# Fitting a helical minibinder to a cyclic nucleotide-binding protein

How can a helix cover a surface that mixes oily side chains with charges and exposed backbone? Burying hydrocarbon is generally favorable, but a polar group stripped of water needs a new partner. That is the problem posed by this site on a cyclic nucleotide-binding domain-containing protein from Chloroflexota.

Target sequence: MVTTERLKEAGIFQGISDKEMQMVRSSVVSVRQVPEGKVIFSENEESANLYVVDSGRVNLDIEAVPDTHLQVASLTHNAVFGWEALVPPYRYTTTARAVSNSTLIELDGAKMRRLCESHPDICARVMEHVVRIAADQLAATRQQMFMLLHSK

Starting binder, 71 residues: MTPIEEVQEVVSALVSDEDATLEELEEGIEFVKKEIEKLLSRSNSNISKAQLIILLQLYAKVYFKFVLKQQ

Predicted starting complex, target first:
Amino acid sequence: MVTTERLKEAGIFQGISDKEMQMVRSSVVSVRQVPEGKVIFSENEESANLYVVDSGRVNLDIEAVPDTHLQVASLTHNAVFGWEALVPPYRYTTTARAVSNSTLIELDGAKMRRLCESHPDICARVMEHVVRIAADQLAATRQQMFMLLHSK
Amino acid sequence: MTPIEEVQEVVSALVSDEDATLEELEEGIEFVKKEIEKLLSRSNSNISKAQLIILLQLYAKVYFKFVLKQQ
Repeated sequence: MVTTERLKEAGIFQGISDKEMQMVRSSVVSVRQVPEGKVIFSENEESANLYVVDSGRVNLDIEAVPDTHLQVASLTHNAVFGWEALVPPYRYTTTARAVSNSTLIELDGAKMRRLCESHPDICARVMEHVVRIAADQLAATRQQMFMLLHSK
Repeated sequence: MTPIEEVQEVVSALVSDEDATLEELEEGIEFVKKEIEKLLSRSNSNISKAQLIILLQLYAKVYFKFVLKQQ
């Protein structure tokens, strides 16, 4: 069973009170074992879930042109991915793949969206972190593209 | 389908299409630009900031392909 204390270690939930974290905890669907090589979700799929890496490693990639994939993140303990579950139109912007055997805390996107609707203060704090995560992924994308254009 | 979702589908199709022309890529770039302008005129919430970042990612993808195709 995932405790509120464990969830609070994920950066996306920093600044949320212990009482408020009980509502976030109710969105946890599972603690999921994922074998090395497993695709967790694909770019452009409907975003059903938000994830926290409990152990292992997850890479995020985008397809920039046919057969060219850019790694935009490599995520380990406490990293959050699948934030698109909180942002309309709720479609993943990356493909997530386990690159080692991993354990993931899975939060239900629909429940998290309802929490955001009913508790705007919780939503505002969570979304501040979502903006930072999304911005970091954009920066990594642009850096990878810049490197490819200058490596010809 | 929402405006951002339409952009996601158009860009995904352009990125995956090995035969996309420079004209089609330019139209895609302009389409994403118009949707960015619409978003900026409406809202300044953290949700809209995350949506802006999604659109900027899509812009980067189609523009990157346009530049590559010019080479």

All structures and changes in binding here are computed by a model, not measured. Each step edits the incumbent, the best design so far. Target residues are labelled as such, and all others belong to the binder.

## Step 1: E18→W and Q51→W

Q: Loop residue E18 touches target P66 near target D67, while Q51 in helix 3 hydrogen-bonds to the backbone of target P88. What do two tryptophans do?

A: The design scores far below the incumbent, with no reliable placement on the target. The added bulk may not fit, though either edit could be responsible.

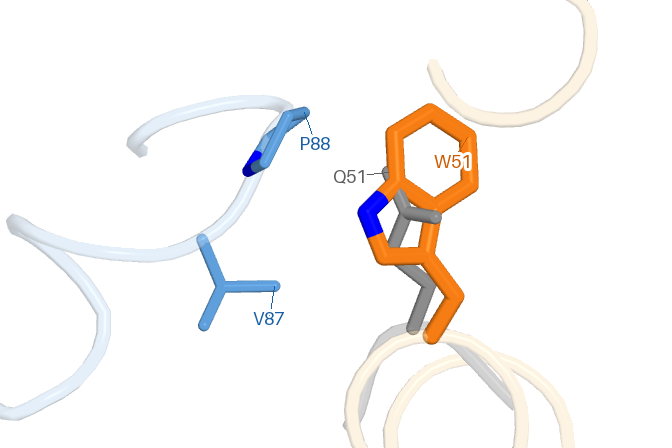
Q51→W beside target V87 and P88, with the old side chain gray, the new one orange and target residues blue. The close-ups each come from a single predicted structure, whose polar contacts are dashed; the discussion ignores those that don't recur across predictions.

## Step 2: E18→K and F64→I

Q: E18 lies near the like-charged target D67. F64, in helix 3, rests against target A64, V65, M145, L148 and L149. How do lysine and isoleucine compare?

A: Predicted affinity is lower. K18 gains a salt bridge to target D67, but I64 keeps only target M145 and L149. The lost packing probably outweighs the new charge pair.

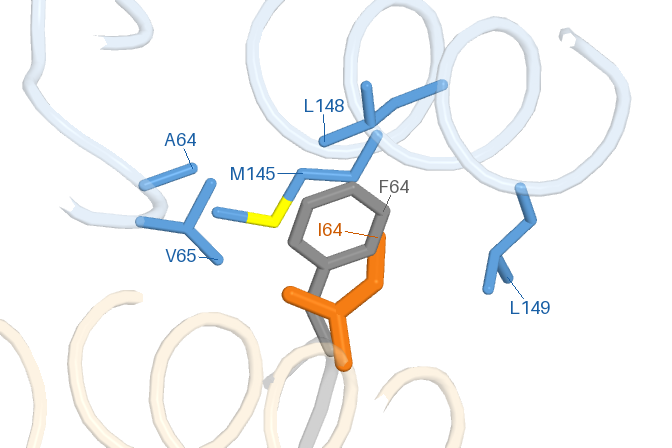
F64→I among target A64, V65, M145, L148 and L149.

## Step 3: E9→Q and F64→I

Q: E9 in helix 1 forms a salt bridge with target R91. What if neutral glutamine replaces it, alongside the same edit to the F64 ring?

A: The pair is predicted to destabilize the complex. Q9 has no lasting contact, and I64 again reaches only target M145 and L149. Suspicion falls on the shared edit, though it is never tested alone.

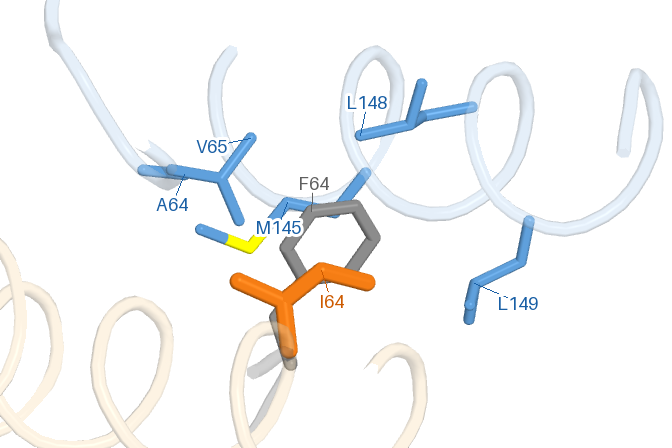
F64→I with target A64, V65, M145, L148 and L149.

## Step 4: I54→S and K65→W

Q: In helix 3, I54 nestles against target W83, V87 and T93, and K65 touches target V65. What follows from serine and tryptophan?

A: Predicted affinity is much lower, and no dependable bound arrangement emerges. Small, polar serine plausibly leaves an oily patch uncovered, but the tryptophan may also interfere.

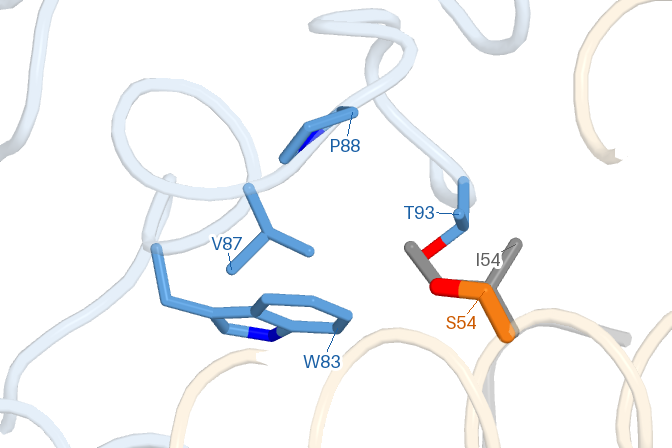
I54→S near target W83, V87, P88 and T93.

## Step 5: V15→N and I47→A

Q: V15 in helix 1 grazes target residues E63 through P66, and I47 in helix 3 leans on target M127. How do asparagine and alanine fare?

A: They score below the incumbent. N15 hydrogen-bonds to the backbone of target A64, while A47 only brushes target V87 and M127. The new bond may not repay the lost hydrophobic contact.

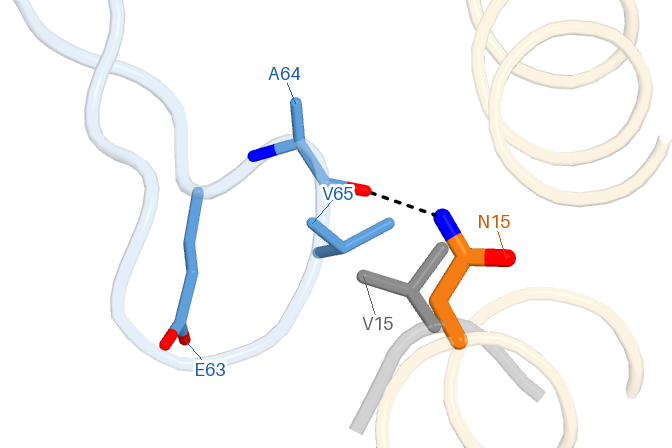
V15→N beside target E63, A64 and V65.

## Step 6: N46→W and Q57→N

Q: In helix 3, N46 meets target M127, E128 and V131. Q57 touches target L138 and hydrogen-bonds to target T141. What if the first grows and the second shortens?

A: Predicted affinity is about unchanged, so the incumbent stays. W46 adds target A124, N57 loses target T141, and helix 1 releases target R91. Gains and losses may cancel.

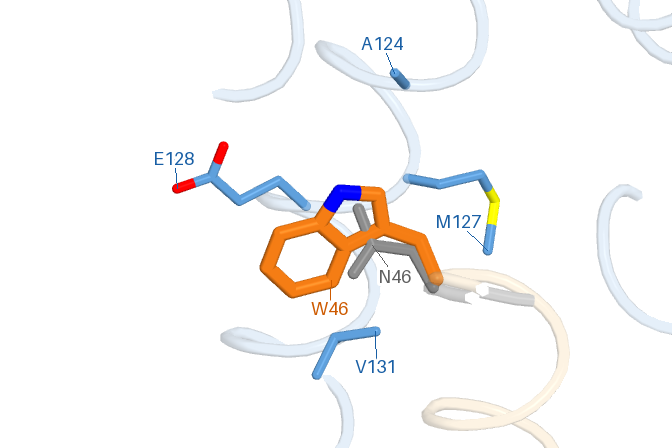
N46→W against target A124, M127, E128 and V131.

## Step 7: V15→I and S45→N

Q: V15 skims the surface around target V65, and loop residue S45 has no regular partner. Do isoleucine and asparagine matter?

A: The design scores about level with the incumbent and is not kept. I15 settles against target V65, but S12 loses its hydrogen bond to target N44 and I54 leaves target V87, perhaps an even trade.

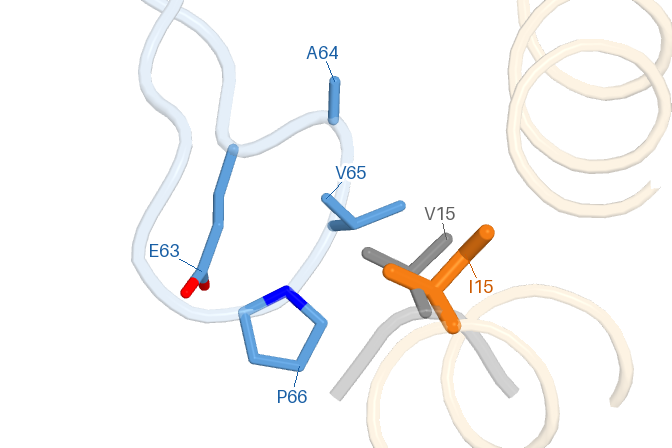
V15→I alongside target E63, A64, V65 and P66.

## Step 8: I4→S and Q57→R

Q: I4 in helix 1 touches target P89, and Q57 lies against target L138 and T141. What do serine and arginine bring?

A: They are predicted to destabilize the complex greatly. S4 still touches target P89, while R57 switches to hydrogen bonds with target T93 and Q137. Q51 loses target P88 and A60 loses target M145, suggesting that the long arginine unsettles helix 3.

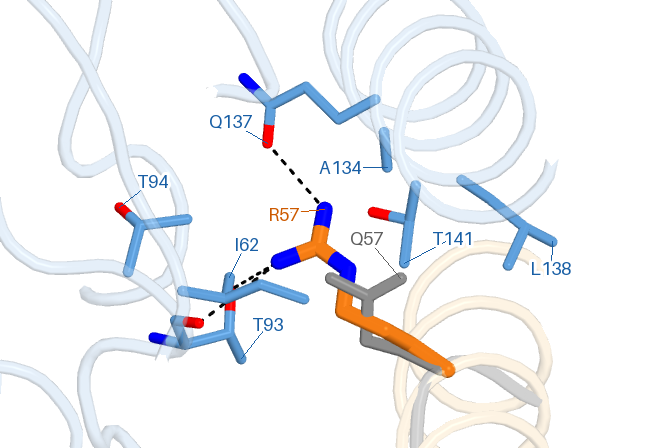
Q57→R amid target residues including T93, Q137, L138 and T141.

## Step 9: I53→M and F64→H

Q: I53 in helix 3 covers target A134, A135 and L138, while F64 spans a target strand and helix. Can methionine and histidine do those jobs?

A: Predicted affinity is lower. M53 loses target L138 and H64 loses target A64 and V65, although S16 gains a hydrogen bond to target E63. Thinner hydrophobic coverage is the likely cost.

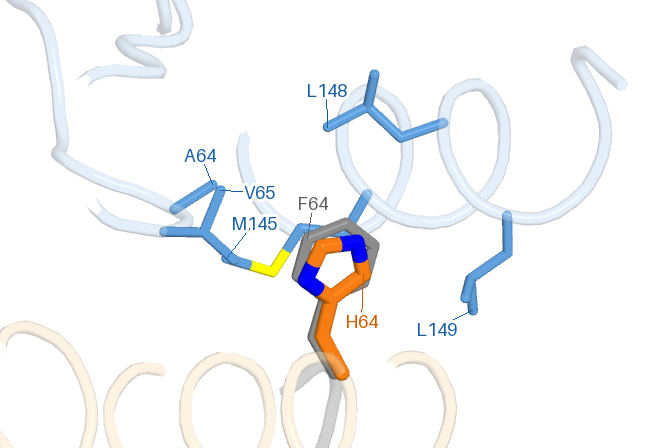
F64→H among target A64, V65, M145, L148 and L149.

## Step 10: A60→L and V67→M

Q: Along helix 3, A60 touches target M145 and V67 touches target L149. What happens with larger nonpolar side chains?

A: The pair is predicted to stabilize the complex, and both edits enter the incumbent. L60 reaches target L138, R142 and M145. M67 keeps target L149, whose backbone now hydrogen-bonds to Q71, while helix 1 releases target R91. Leucine probably fills space that alanine leaves empty, but the credit cannot be divided.

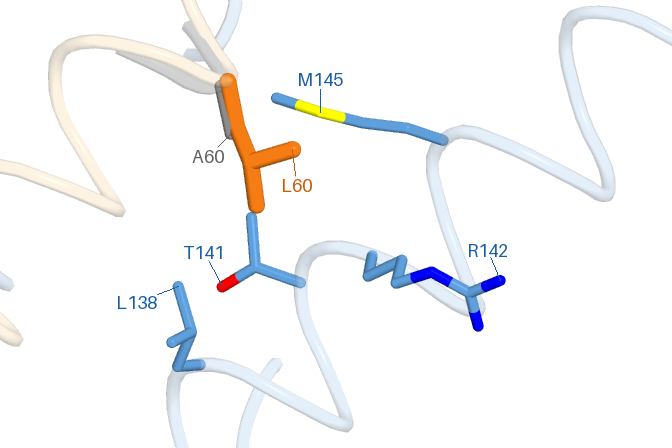
A60→L facing target L138, T141, R142 and M145.

## Step 11: Q51→G and K61→V

Q: Q51 bonds to the backbone of target P88. K61, also in helix 3, pairs with target E43 and bonds to the backbone of target E63. How do glycine and valine compare?

A: The design scores far below the incumbent, and its position on the target is uncertain. Neither side chain can make those polar links, and glycine may also loosen the helix.

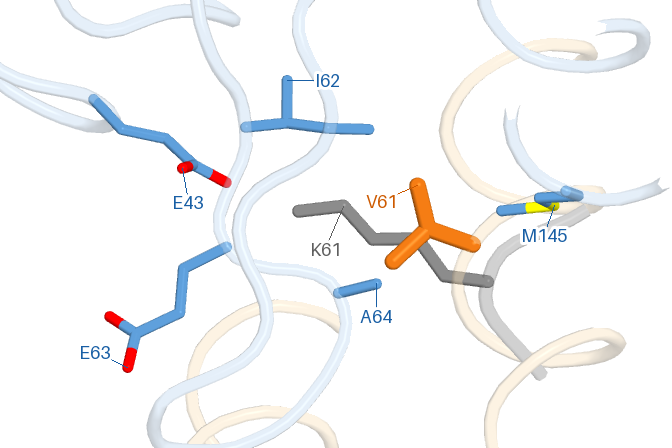
K61→V near target E43, I62, E63, A64 and M145.

## Step 12: F64→L and M67→A

Q: F64 links target A64 and V65 to target M145, L148 and L149, and M67 touches that last leucine. What if both shrink but stay nonpolar?

A: Predicted affinity is lower, even though contacts with target R91 return. A67 retains target L149, but L64 loses the target strand and L60 loses target L138. Leucine seems too short to replace the ring.

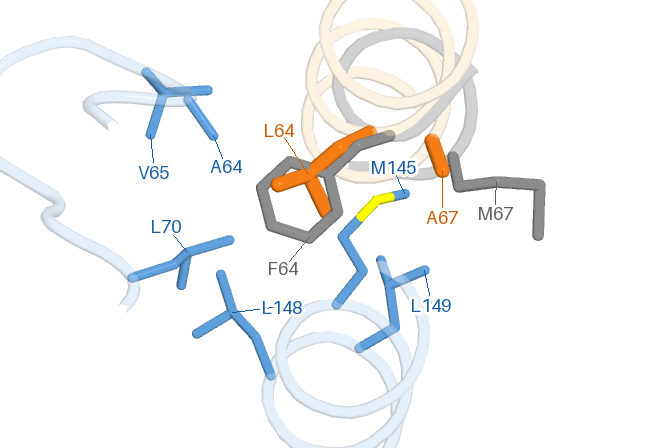
F64→L and M67→A with target residues including A64, V65, M145, L148 and L149.

## Step 13: N46→R and K61→M

Q: N46 now rests on target M127 and E128, and K61 holds target E43 and E63. What comes of arginine and methionine?

A: They are predicted to destabilize the complex severely. R46 adds target A124, whereas M61 makes only glancing contacts. As in step 11, losing the lysine's salt bridge is a plausible cause, though arginine may contribute.

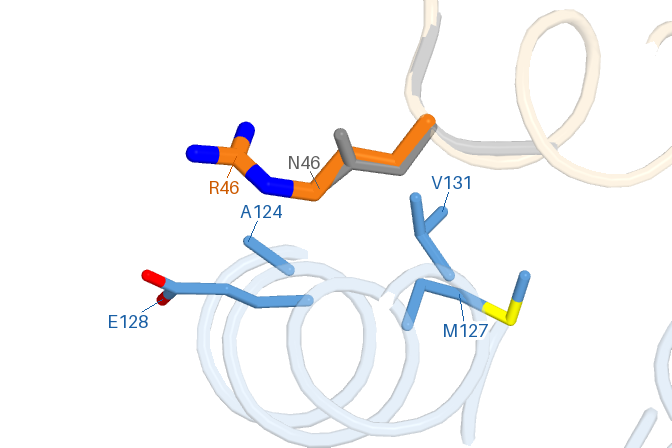
N46→R beside target A124, M127, E128 and V131.

## Step 14: Q51→W and Q57→M

Q: These glutamines hydrogen-bond to target P88 and T141, respectively. How do tryptophan and methionine serve?

A: The design scores below the incumbent. W51 keeps the backbone bond and lies against target P88, so tryptophan can fit here. M57 trades target T141 for target Q137 and L138, while I54 loses target T93 and L60 loses target L138. Disturbed neighboring packing may explain the drop.

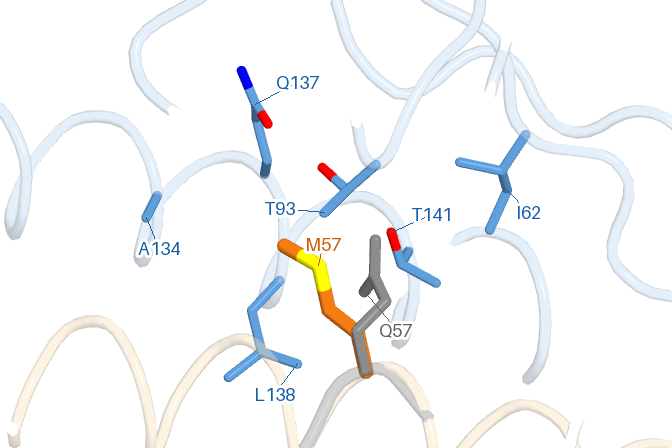
Q57→M amid target residues including T93, Q137, L138 and T141.

## Step 15: I53→L and F64→M

Q: I53 sits on target A134, A135 and L138, and F64 bridges target strand and helix. What do leucine and methionine change?

A: Predicted affinity is far lower. L53 adds target V131, but M64 loses target A64 and V65, and L60 loses target L138. The missing ring probably matters, though the contacts do not explain why the fall exceeds that of step 12.

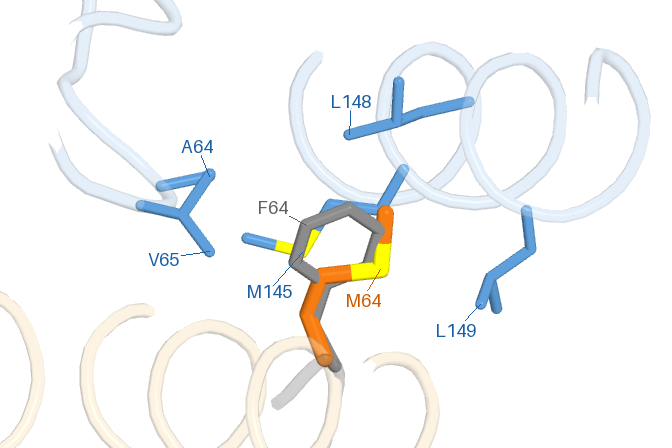
F64→M among target A64, V65, M145, L148 and L149.

## Step 16: K49→L and L60→E

Q: K49 in helix 3 touches target V131, and L60 contacts target L138, R142 and M145. What results from leucine and glutamate?

A: The pair scores far below the incumbent. L49 keeps target V131. E60 forms a salt bridge with target R142 but gives up target L138 and M145, suggesting that charge is a poor substitute for hydrocarbon here.

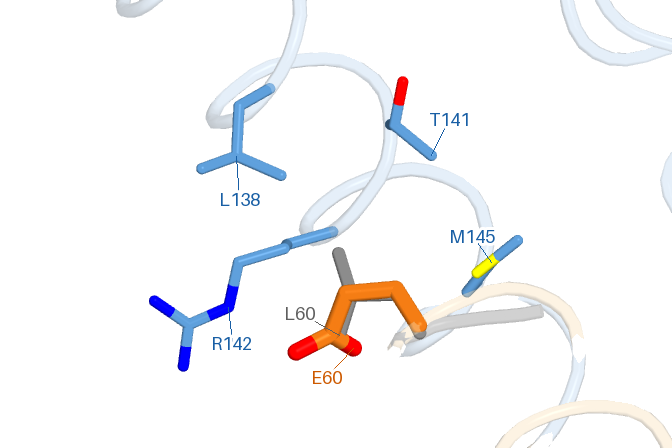
L60→E facing target L138, T141, R142 and M145.

## Step 17: E18→P and L56→K

Q: E18 has no persistent contact in the incumbent, and L56 in helix 3 touches target L138. What do proline and lysine do?

A: Predicted affinity is higher, and both edits are carried forward. P18 stays free of the target, K56 keeps target L138, and L60 adds target T141. These contacts explain little. Proline might stiffen its loop, and lysine might pack with its stem while its charge stays in water.

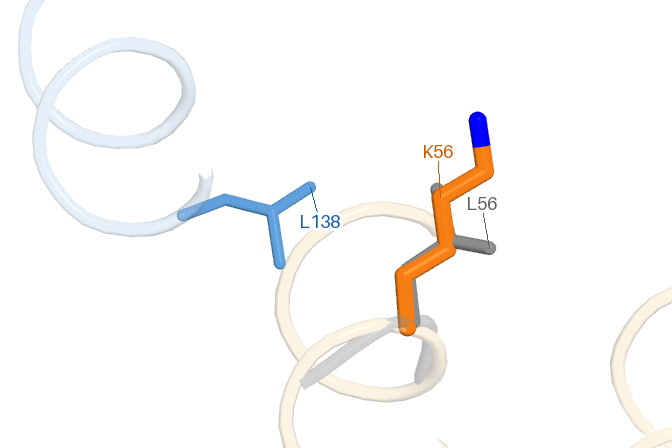
L56→K next to target L138.

## Step 18: K65→Y and L68→K

Q: Late in helix 3, K65 touches target V65, and L68 touches target V65 and L149. How do tyrosine and lysine fare?

A: Predicted affinity is essentially the same, and the incumbent stays. Y65 adds target P66 and K68 keeps both partners. Helix 1 regains target R91 and N44, perhaps offset by V15 leaving target V65 and L60 leaving target T141.

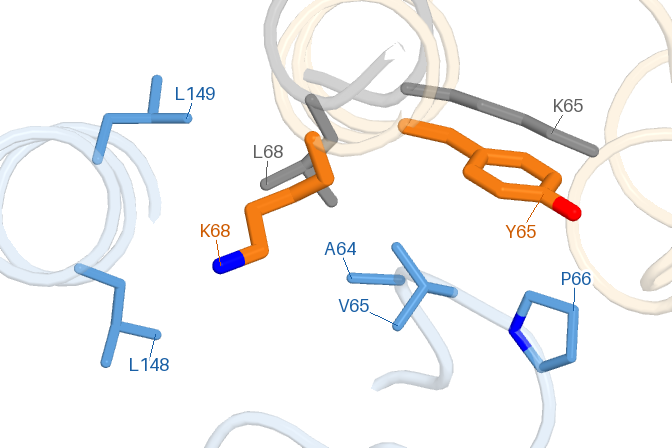
K65→Y and L68→K near target A64, V65, P66, L148 and L149.

## What this target wants

The best design overall carries E18→P, L56→K, A60→L and V67→M, and its predicted affinity is higher than that of the starting binder.

Final sequence: MTPIEEVQEVVSALVSDPDATLEELEEGIEFVKKEIEKLLSRSNSNISKAQLIILKQLYLKVYFKFMLKQQ

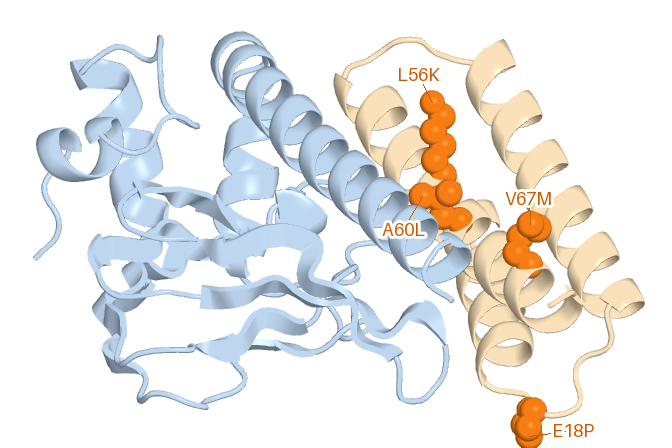
The final complex, with the target pale blue, the binder pale orange and side chains that differ from the start as orange spheres.

The predictions favor an interface carried by a hydrophobic stripe on helix 3. I53 covers target A134, A135 and L138, I54 meets target W83, and L60 lies between target L138 and M145. At position 64, only phenylalanine among the residues tried reaches both the target strand and the target helix.

Beside that stripe, they favor well-placed polar groups: K61 for target E43, Q51 for the backbone of target P88, and Q57 for target T141. Positions 56 and 68 appear to accept lysine, and the grip of helix 1 on target R91 seems dispensable.

Because the edits come in pairs, rules for single positions remain inferences. Still, the predictions argue against replacing F64 or K61, and against serine at 54, arginine at 57 or glutamate at 60. New salt bridges and hydrogen bonds generally do not compensate for lost packing along the stripe.